Scientist: The target is the gliding motility-associated C-terminal domain-containing protein from Owenweeksia hongkongensis.

Target sequence: MTRILSFLFLVTALVSCIEAKDSTVAPYGIFIPNAFSPNGDGVNDILKPVFPPSTPPLQSYNFEIYDGDLIQVFNTTDTSKAWDGKSSNGKTLPEATYYFNLNGEYVTGEKYEVSGGIALMRP

Starting binder sequence: GPPFYYSFEDLEYIFEAQLGDNFNENVRRIVVEELNKYMRGRPLTQEEASKVVFKIMRKIREAQ

Folding the sequences together gives this model.
């Protein structure tokens, strides 16, 4: 029993390290804001991932937003599009924690996938 | 994998990308001044960058 529990812990720890699944930390220098306040004042009104110039060019790009029930509320494959805190049909979404998934492939063939939380604030 | 570190230029680019047309000369000046204070010549981790970006965005809002 104790040896089985120790083995499961080691396997779990290795998987966690290999996947690098720190919730808000993006590998490869991708920056995803963890909060914004879409109130129309020109600051923090939109949310989108930022790929610094030091990262390779993208082959593909998928950015998805989910609510607390994990229902998709926004998605885009266009790097110029940003989330303004509305659903895909234009409905204003409430203050809450939302969840993103960002995935795709660099032109090098390397894949990227990042997930995390986003605080939508309506002060 | 190894942690990524954000240079001053990386962070300035992040602000330009996030603010778009609202990244005017006055806003850029605020960003440069505040980044110099927080970074003091060293790059930031992803966690530090997230906190600094949020704090500076609030300062930009207050200046408007």
């Amino acid at each position: 029993m104790t040896r089985i529990l120790s083995f499961l812990f080691l396997v779990t720890a290795l998987v966690s390290c290999i996947e690098a699944k720190d919730s808000t930390v993006a590998p490869y220098g991708i920056f995803i804001p963890n909060a914004f306040s879409p109130n129309g004042d020109g600051v923090n009104d939109i949310l989108k991932p930022v790929f610094p110039p030091s990262t390779p060019p993208l082959q593909s790009y998928n950015f998805e937003i989910y609510d607390g029930d994990l229902i998709q509320v926004f998605n885009t494959t266009d790097t110029s599009k940003a989330w303004d805190g509305k659903s895909s049909n234009g409905k204003t979404l409430p203050e809450a924690t939302y969840y993103f998934n960002l995935n795709g492939e660099y032109v090098t063939g390397e894949k990227y996938e990042v997930s995390g939380g986003i605080a939508l604030m309506r002060p | 994998g190894p942690p990524f570190y954000y240079s001053f230029e990386d962070l300035e680019y992040i602000f330009e990308a996030q603010l778009g047309d609202n990244f005017n000369e006055n806003v850029r000046r605020i960003v440069v001044e505040e980044l110099n204070k927080y970074m003091r010549g060293r790059p930031l981790t992803q966690e530090e960058a997230s906190k600094v970006v949020f704090k500076i965005m609030r300062k930009i809002r207050e200046a408007q």

Colleague: Every structure and binding outcome here is computed, not measured.

Scientist: What happens to affinity when Y6->K + L19->D is introduced into the binder?

Colleague: Predicted affinity falls. These replacements put charges in place of a loop aromatic and a hydrophobic residue of helix 1. Neither design has a reliable placement on the target, so contacts cannot explain the drop.

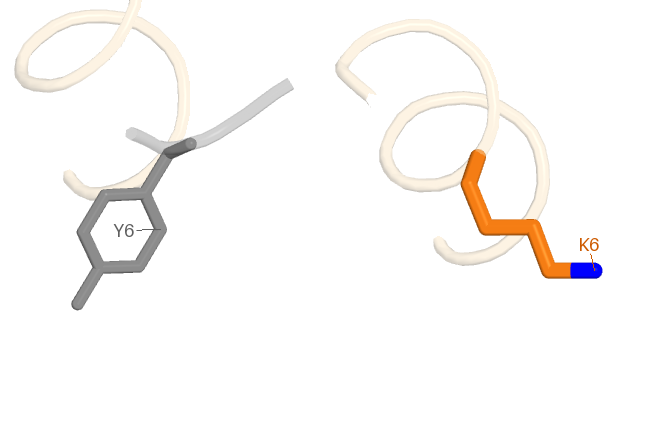
Y6->K, with the old binder overlaid on the new pose and no target residue near enough to draw; close-ups show old side chains in gray, new in orange and target residues in blue. Throughout, dashed lines are the polar contacts of just the one model drawn; the description keeps to bonds found in a majority of the models.

Scientist: What does Q64->Y do to binding?

Colleague: Nothing notable is predicted. The binder's last residue becomes aromatic, but its docking remains uncertain, and the starting design stays the parent.

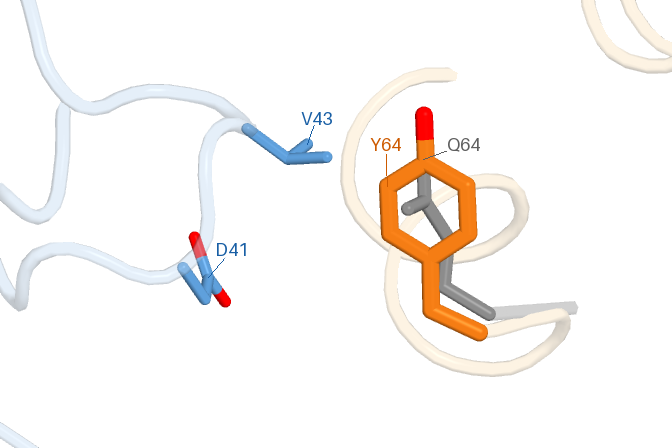
Q64->Y with target D41 and V43.

Scientist: With Q46->I, is binding tightened or loosened?

Colleague: Seemingly neither, in the model. This hydrophobic replacement in helix 3 still leaves no dependable pose to interpret.

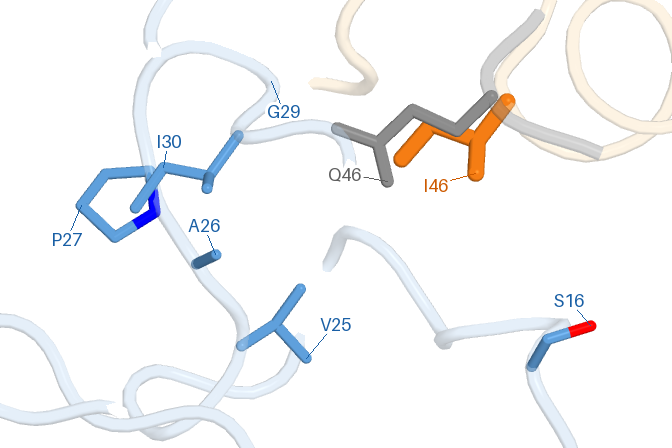
Q46->I with target residues including V25, A26, P27 and I30.

Scientist: What happens to affinity with Q46->F + R61->M?

Colleague: Computed affinity holds steady. Helix 3 gains two hydrophobic side chains and loses a positive charge, without the binder finding a definite site.

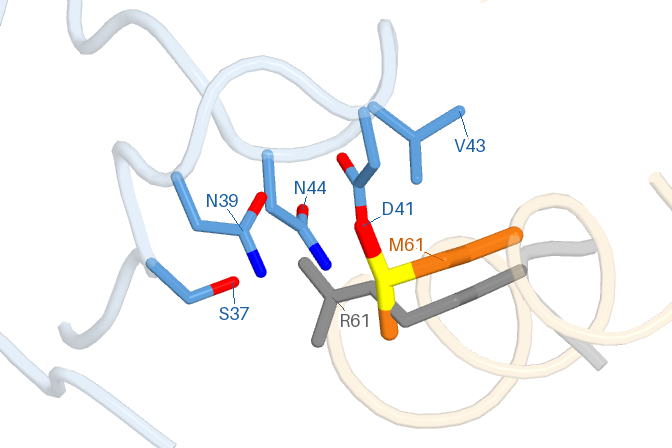
R61->M with target S37, N39, D41, V43 and N44.

Scientist: What does G1->A do?

Colleague: Predicted binding holds steady. A methyl group at the binder's N-terminus leaves the docking unresolved.

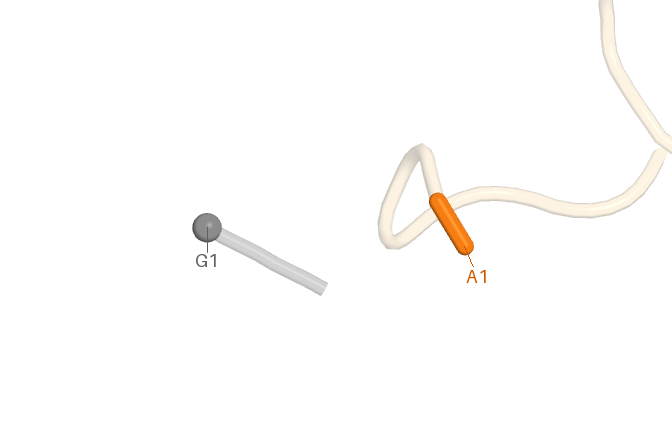
G1->A, with the old binder overlaid on the new pose and no target residue near enough to draw.

Scientist: Does A17->E + Q18->M tighten or loosen binding?

Colleague: It tightens it, by the look of the prediction, and a credible pose appears. In helix 1, binder E17 forms a salt bridge with target K48 and rests against target V50, while binder M18 lies against target F31 and P33. An acid facing a lysine and a flexible nonpolar chain facing two rings are plausible matches, though neither can take sole credit. This becomes the parent.

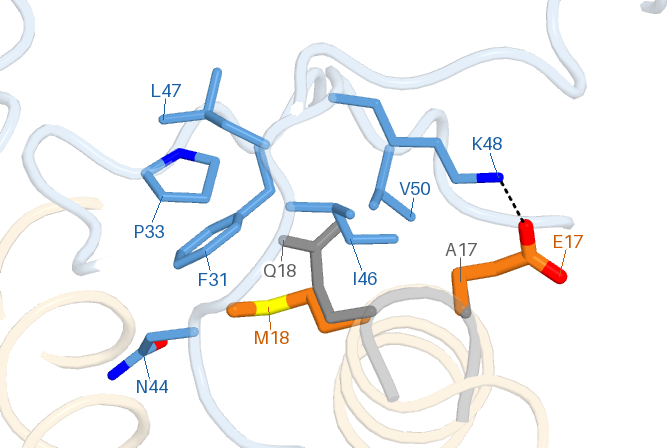
A17->E + Q18->M with target residues including F31, P33, K48 and V50.

Scientist: What happens to affinity with Y13->N + I14->Y?

Colleague: Predicted affinity falls. In helix 1, binder Y13 touches target V50 and P53, whereas asparagine reaches only P53. Tyrosine at binder position 14 keeps isoleucine's contacts with target F31 and V50 and adds P33, but binder M18 loses target F31, and binder Y6 loses its hydrogen bond to the target's G29 backbone. Lost cover at 13 or crowding at 14 could be responsible.

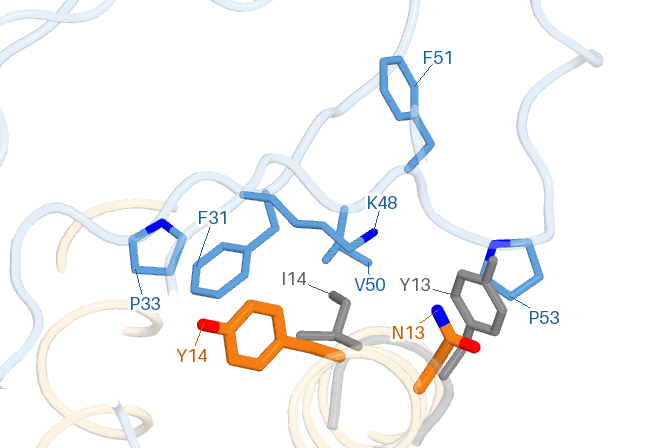
Y13->N + I14->Y with target residues including F31, P33, V50 and P53.

Scientist: What does P3->L + E17->K do to binding?

Colleague: Nothing notable, as modelled. Binder position 3, in a loop, has no consistent target contact either way. Binder K17 gives up the salt bridge with target K48 but still leans on target V50. That suggests the bridge is dispensable, although a new hydrogen bond from binder R61 to the target's S37 backbone may compensate. The parent keeps E17.

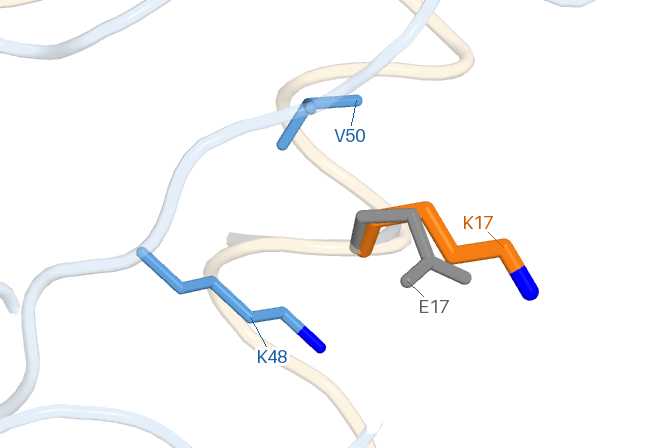
E17->K with target K48 and V50.

Scientist: With G1->R + D10->T, is binding tightened or loosened?

Colleague: Seemingly neither, by prediction. Binder G1 only grazes target K21 and D22, and arginine finds no lasting partner despite that nearby acid. In helix 1, binder T10 touches target P52 just as aspartate does. Elsewhere, the E17 salt bridge disappears while binder F54 gains target A35 and M121, changes that may offset each other.

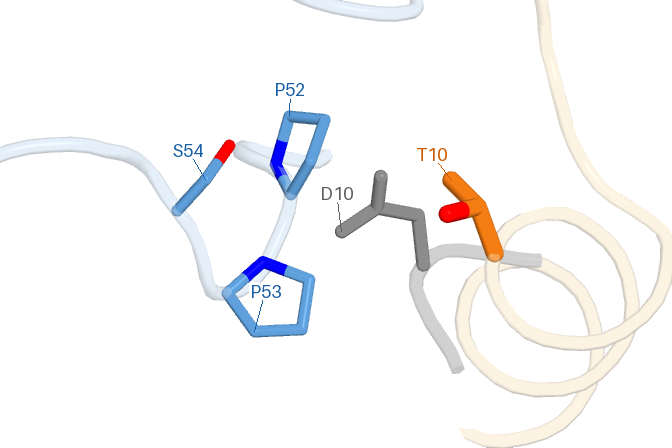
D10->T with target P52, P53 and S54.

Scientist: What happens to affinity when S50->Q is introduced?

Colleague: Predicted affinity rises sharply. Binder S50, in helix 3, hardly reaches target F31. The longer glutamine lies along target F31, P33 and N34 and hydrogen-bonds to the backbone of target I32 and N34. Its amide can both donate and accept, which probably suits this exposed stretch of loop backbone.

Some contacts rearrange too: binder Y13, L19 and F54 gain target P52, V43 and A35 respectively, while binder F4 and D10 lose P52 and binder M18 loses F31. With only one replacement, the gain belongs to Q50, and this is the new parent.

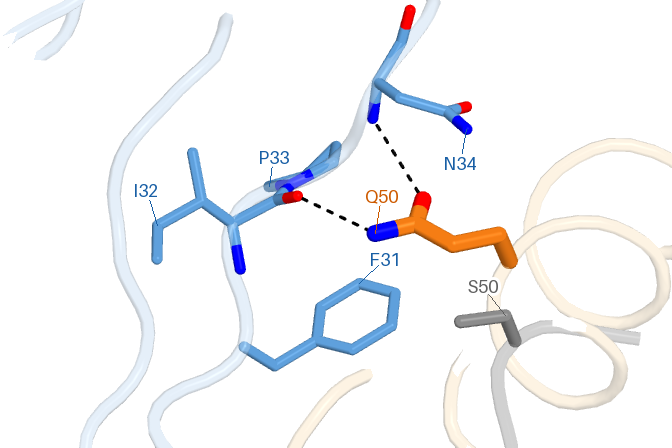
S50->Q with target F31, I32, P33 and N34.

Scientist: What does L19->I do to binding?

Colleague: Computed binding holds steady. Binder L19, in helix 1, touches target V43, and the differently branched isoleucine has no regular contact. That touch appears to contribute little, and the parent is unchanged.

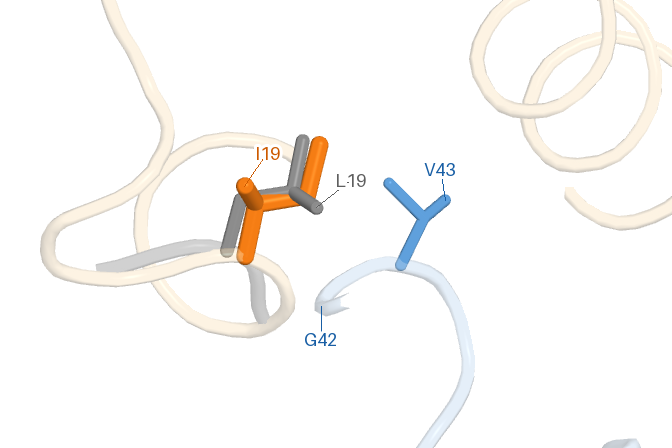
L19->I with target G42 and V43.

Scientist: Does Y6->Q + Q64->L tighten or loosen it?

Colleague: It loosens it, the model suggests. Glutamine at binder position 6 preserves the hydrogen bond to the target's G29 backbone but loses tyrosine's contact with target F31. At the other end, binder L64 only brushes target V43, which Q64 rests against. Binder M18 and Q50 also lose target P33. The missing aromatic ring is a plausible cause, but the two replacements cannot be separated.

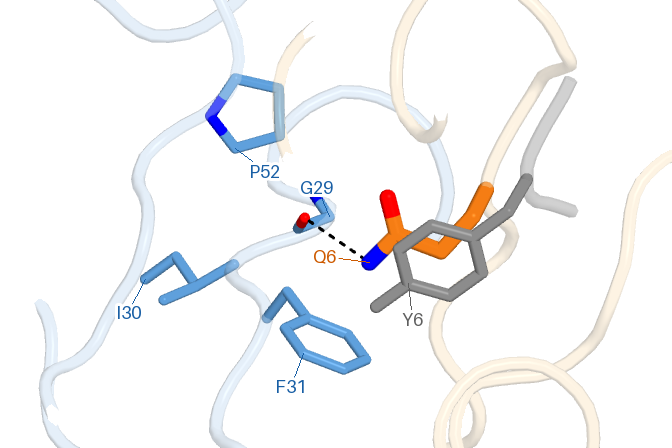
Y6->Q with target G29, I30, F31 and P52.

Scientist: What happens to affinity with I14->M + R61->V?

Colleague: Predicted affinity falls steeply, and the pose is no longer trustworthy. In the parent, binder I14 sits against target F31 and V50. Binder R61, in helix 3, forms salt bridges with target D41 and D45 and hydrogen bonds with target S37, N39 and the V43 backbone. Short, uncharged valine cannot supply that network, which probably matters, although position 14 changes too. Losing R61 in the fourth round makes no evident difference, but that parent has no settled interface to disrupt.

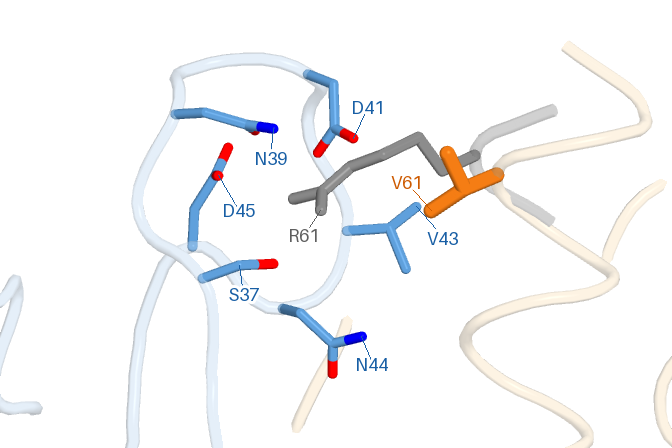
R61->V with target S37, N39, D41, V43, N44 and D45.

Scientist: What does I14->L + R61->F do to binding?

Colleague: It greatly weakens predicted binding. Binder L14 retains target F31 and V50. Binder F61 still touches target D41 and V43, but all of arginine's salt bridges and hydrogen bonds are gone. With the contacts at 14 preserved, R61 is the likelier explanation: this acidic loop seems to need charge and hydrogen-bond donors, which bulk cannot replace. Neither round changes R61 alone, however.

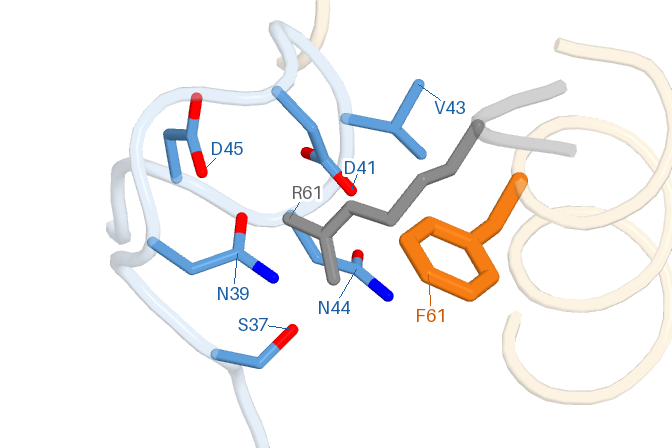
R61->F with target S37, N39, D41, V43, N44 and D45.

Scientist: With F4->L, is binding tightened or loosened?

Colleague: Apparently neither, as computed. In the binder's opening loop, F4 touches target Y28 and G29, while leucine keeps only Y28. The pose shifts, with binder Y6 losing target G29 and binder F54 gaining target F36 and S37. A nonaromatic hydrophobic residue seems tolerable here, but the parent keeps F4.

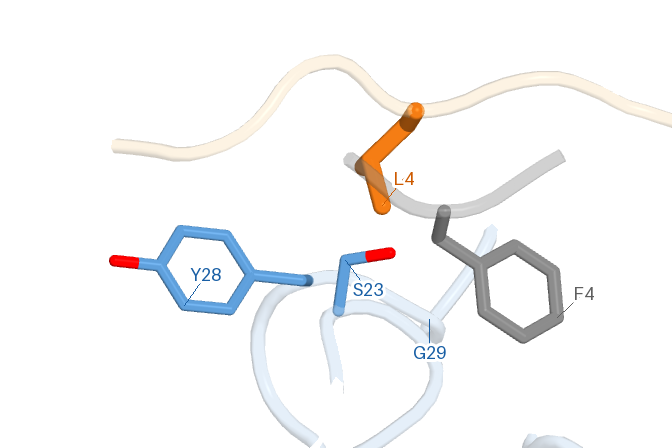
F4->L with target S23, Y28 and G29.

Scientist: What happens to affinity with F4->Y + L11->M?

Colleague: Modelled affinity rises. Binder Y4 keeps target Y28 and G29 and also reaches target P52, and aromatic rings often sit well against proline. Binder position 11, in helix 1, has no persistent target contact with either side chain. Y4 is the more visible explanation, though M11 could help indirectly. Both carry into the new parent.

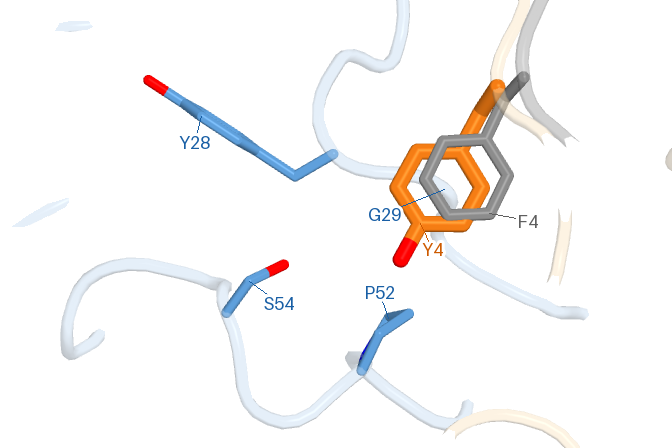
F4->Y with target Y28, G29, P52 and S54.

Scientist: What does Y4->N + A49->V do?

Colleague: It weakens predicted binding severely. Binder N4 retains only target G29, losing Y28 and P52. Binder V49 touches target F31 as alanine does, but further along helix 3, F54 loses target M121, I60 loses target V43, and R61 loses its hydrogen bond to the target's S37 backbone. Asparagine may be too small and polar, or the bulkier valine may nudge the helix out of place.

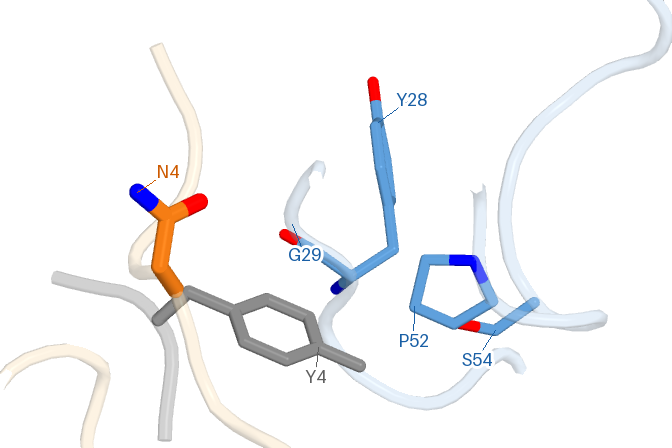
Y4->N with target Y28, G29, P52 and S54.

Scientist: With N24->T + N26->R, is binding tightened or loosened?

Colleague: Seemingly neither, by prediction. These binder positions, in a loop and in helix 2, make no sustained target contact before or after, which fits the outcome. The parent stays.

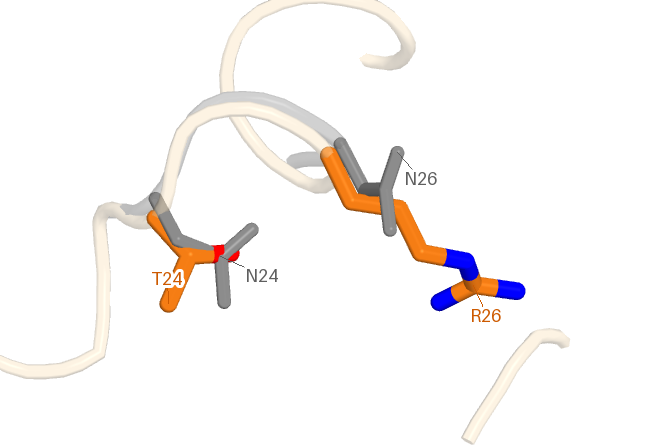
N24->T + N26->R, with no target residue near enough to draw.

Scientist: Which design is best overall?

Colleague: The one carrying F4->Y + L11->M + A17->E + Q18->M + S50->Q. It is predicted to bind far better than the start, with a confidently modelled interface.

Its sequence is: GPPYYYSFEDMEYIFEEMLGDNFNENVRRIVVEELNKYMRGRPLTQEEAQKVVFKIMRKIREAQ

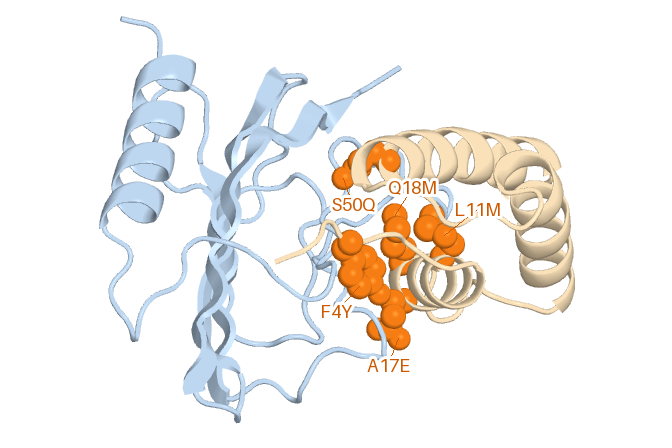
The final complex, with the target pale blue, the binder pale orange and side chains that differ from the start as orange spheres.

Scientist: What does this target want from a binder?

Colleague: The predictions favor a binder that covers the target's nonpolar loop residues and meets its polar groups from helix 3. The clearest preference is glutamine at binder position 50, long enough to hydrogen-bond to the backbone of target I32 and N34. Arginine at 61 also appears central, facing target D41 and D45, though that evidence comes from paired replacements.

Around these, they favor a sizeable ring or hydrophobic chain at binder position 4, with tyrosine spanning target Y28, G29 and P52. Binder Y6, I14 and M18 cover target F31 and P33 between them, and binder Y13 lies over target V50, P52 and P53. Binder E17 complements target K48, but its charge seems optional. Binder V53, F54, M57 and I60 add nonpolar contact with target F31, A35, M121 and V43, though none is varied.

The predictions argue against hydrophobic residues at 61 and against trading the aromatics at 4, 6 or 13 for polar amides. They also suggest caution about extra bulk at 14 or 49, with the caveat that all these changes come in pairs. Positions with little target contact, such as 1, 3, 24 and 26, show no predicted gain from the replacements tried.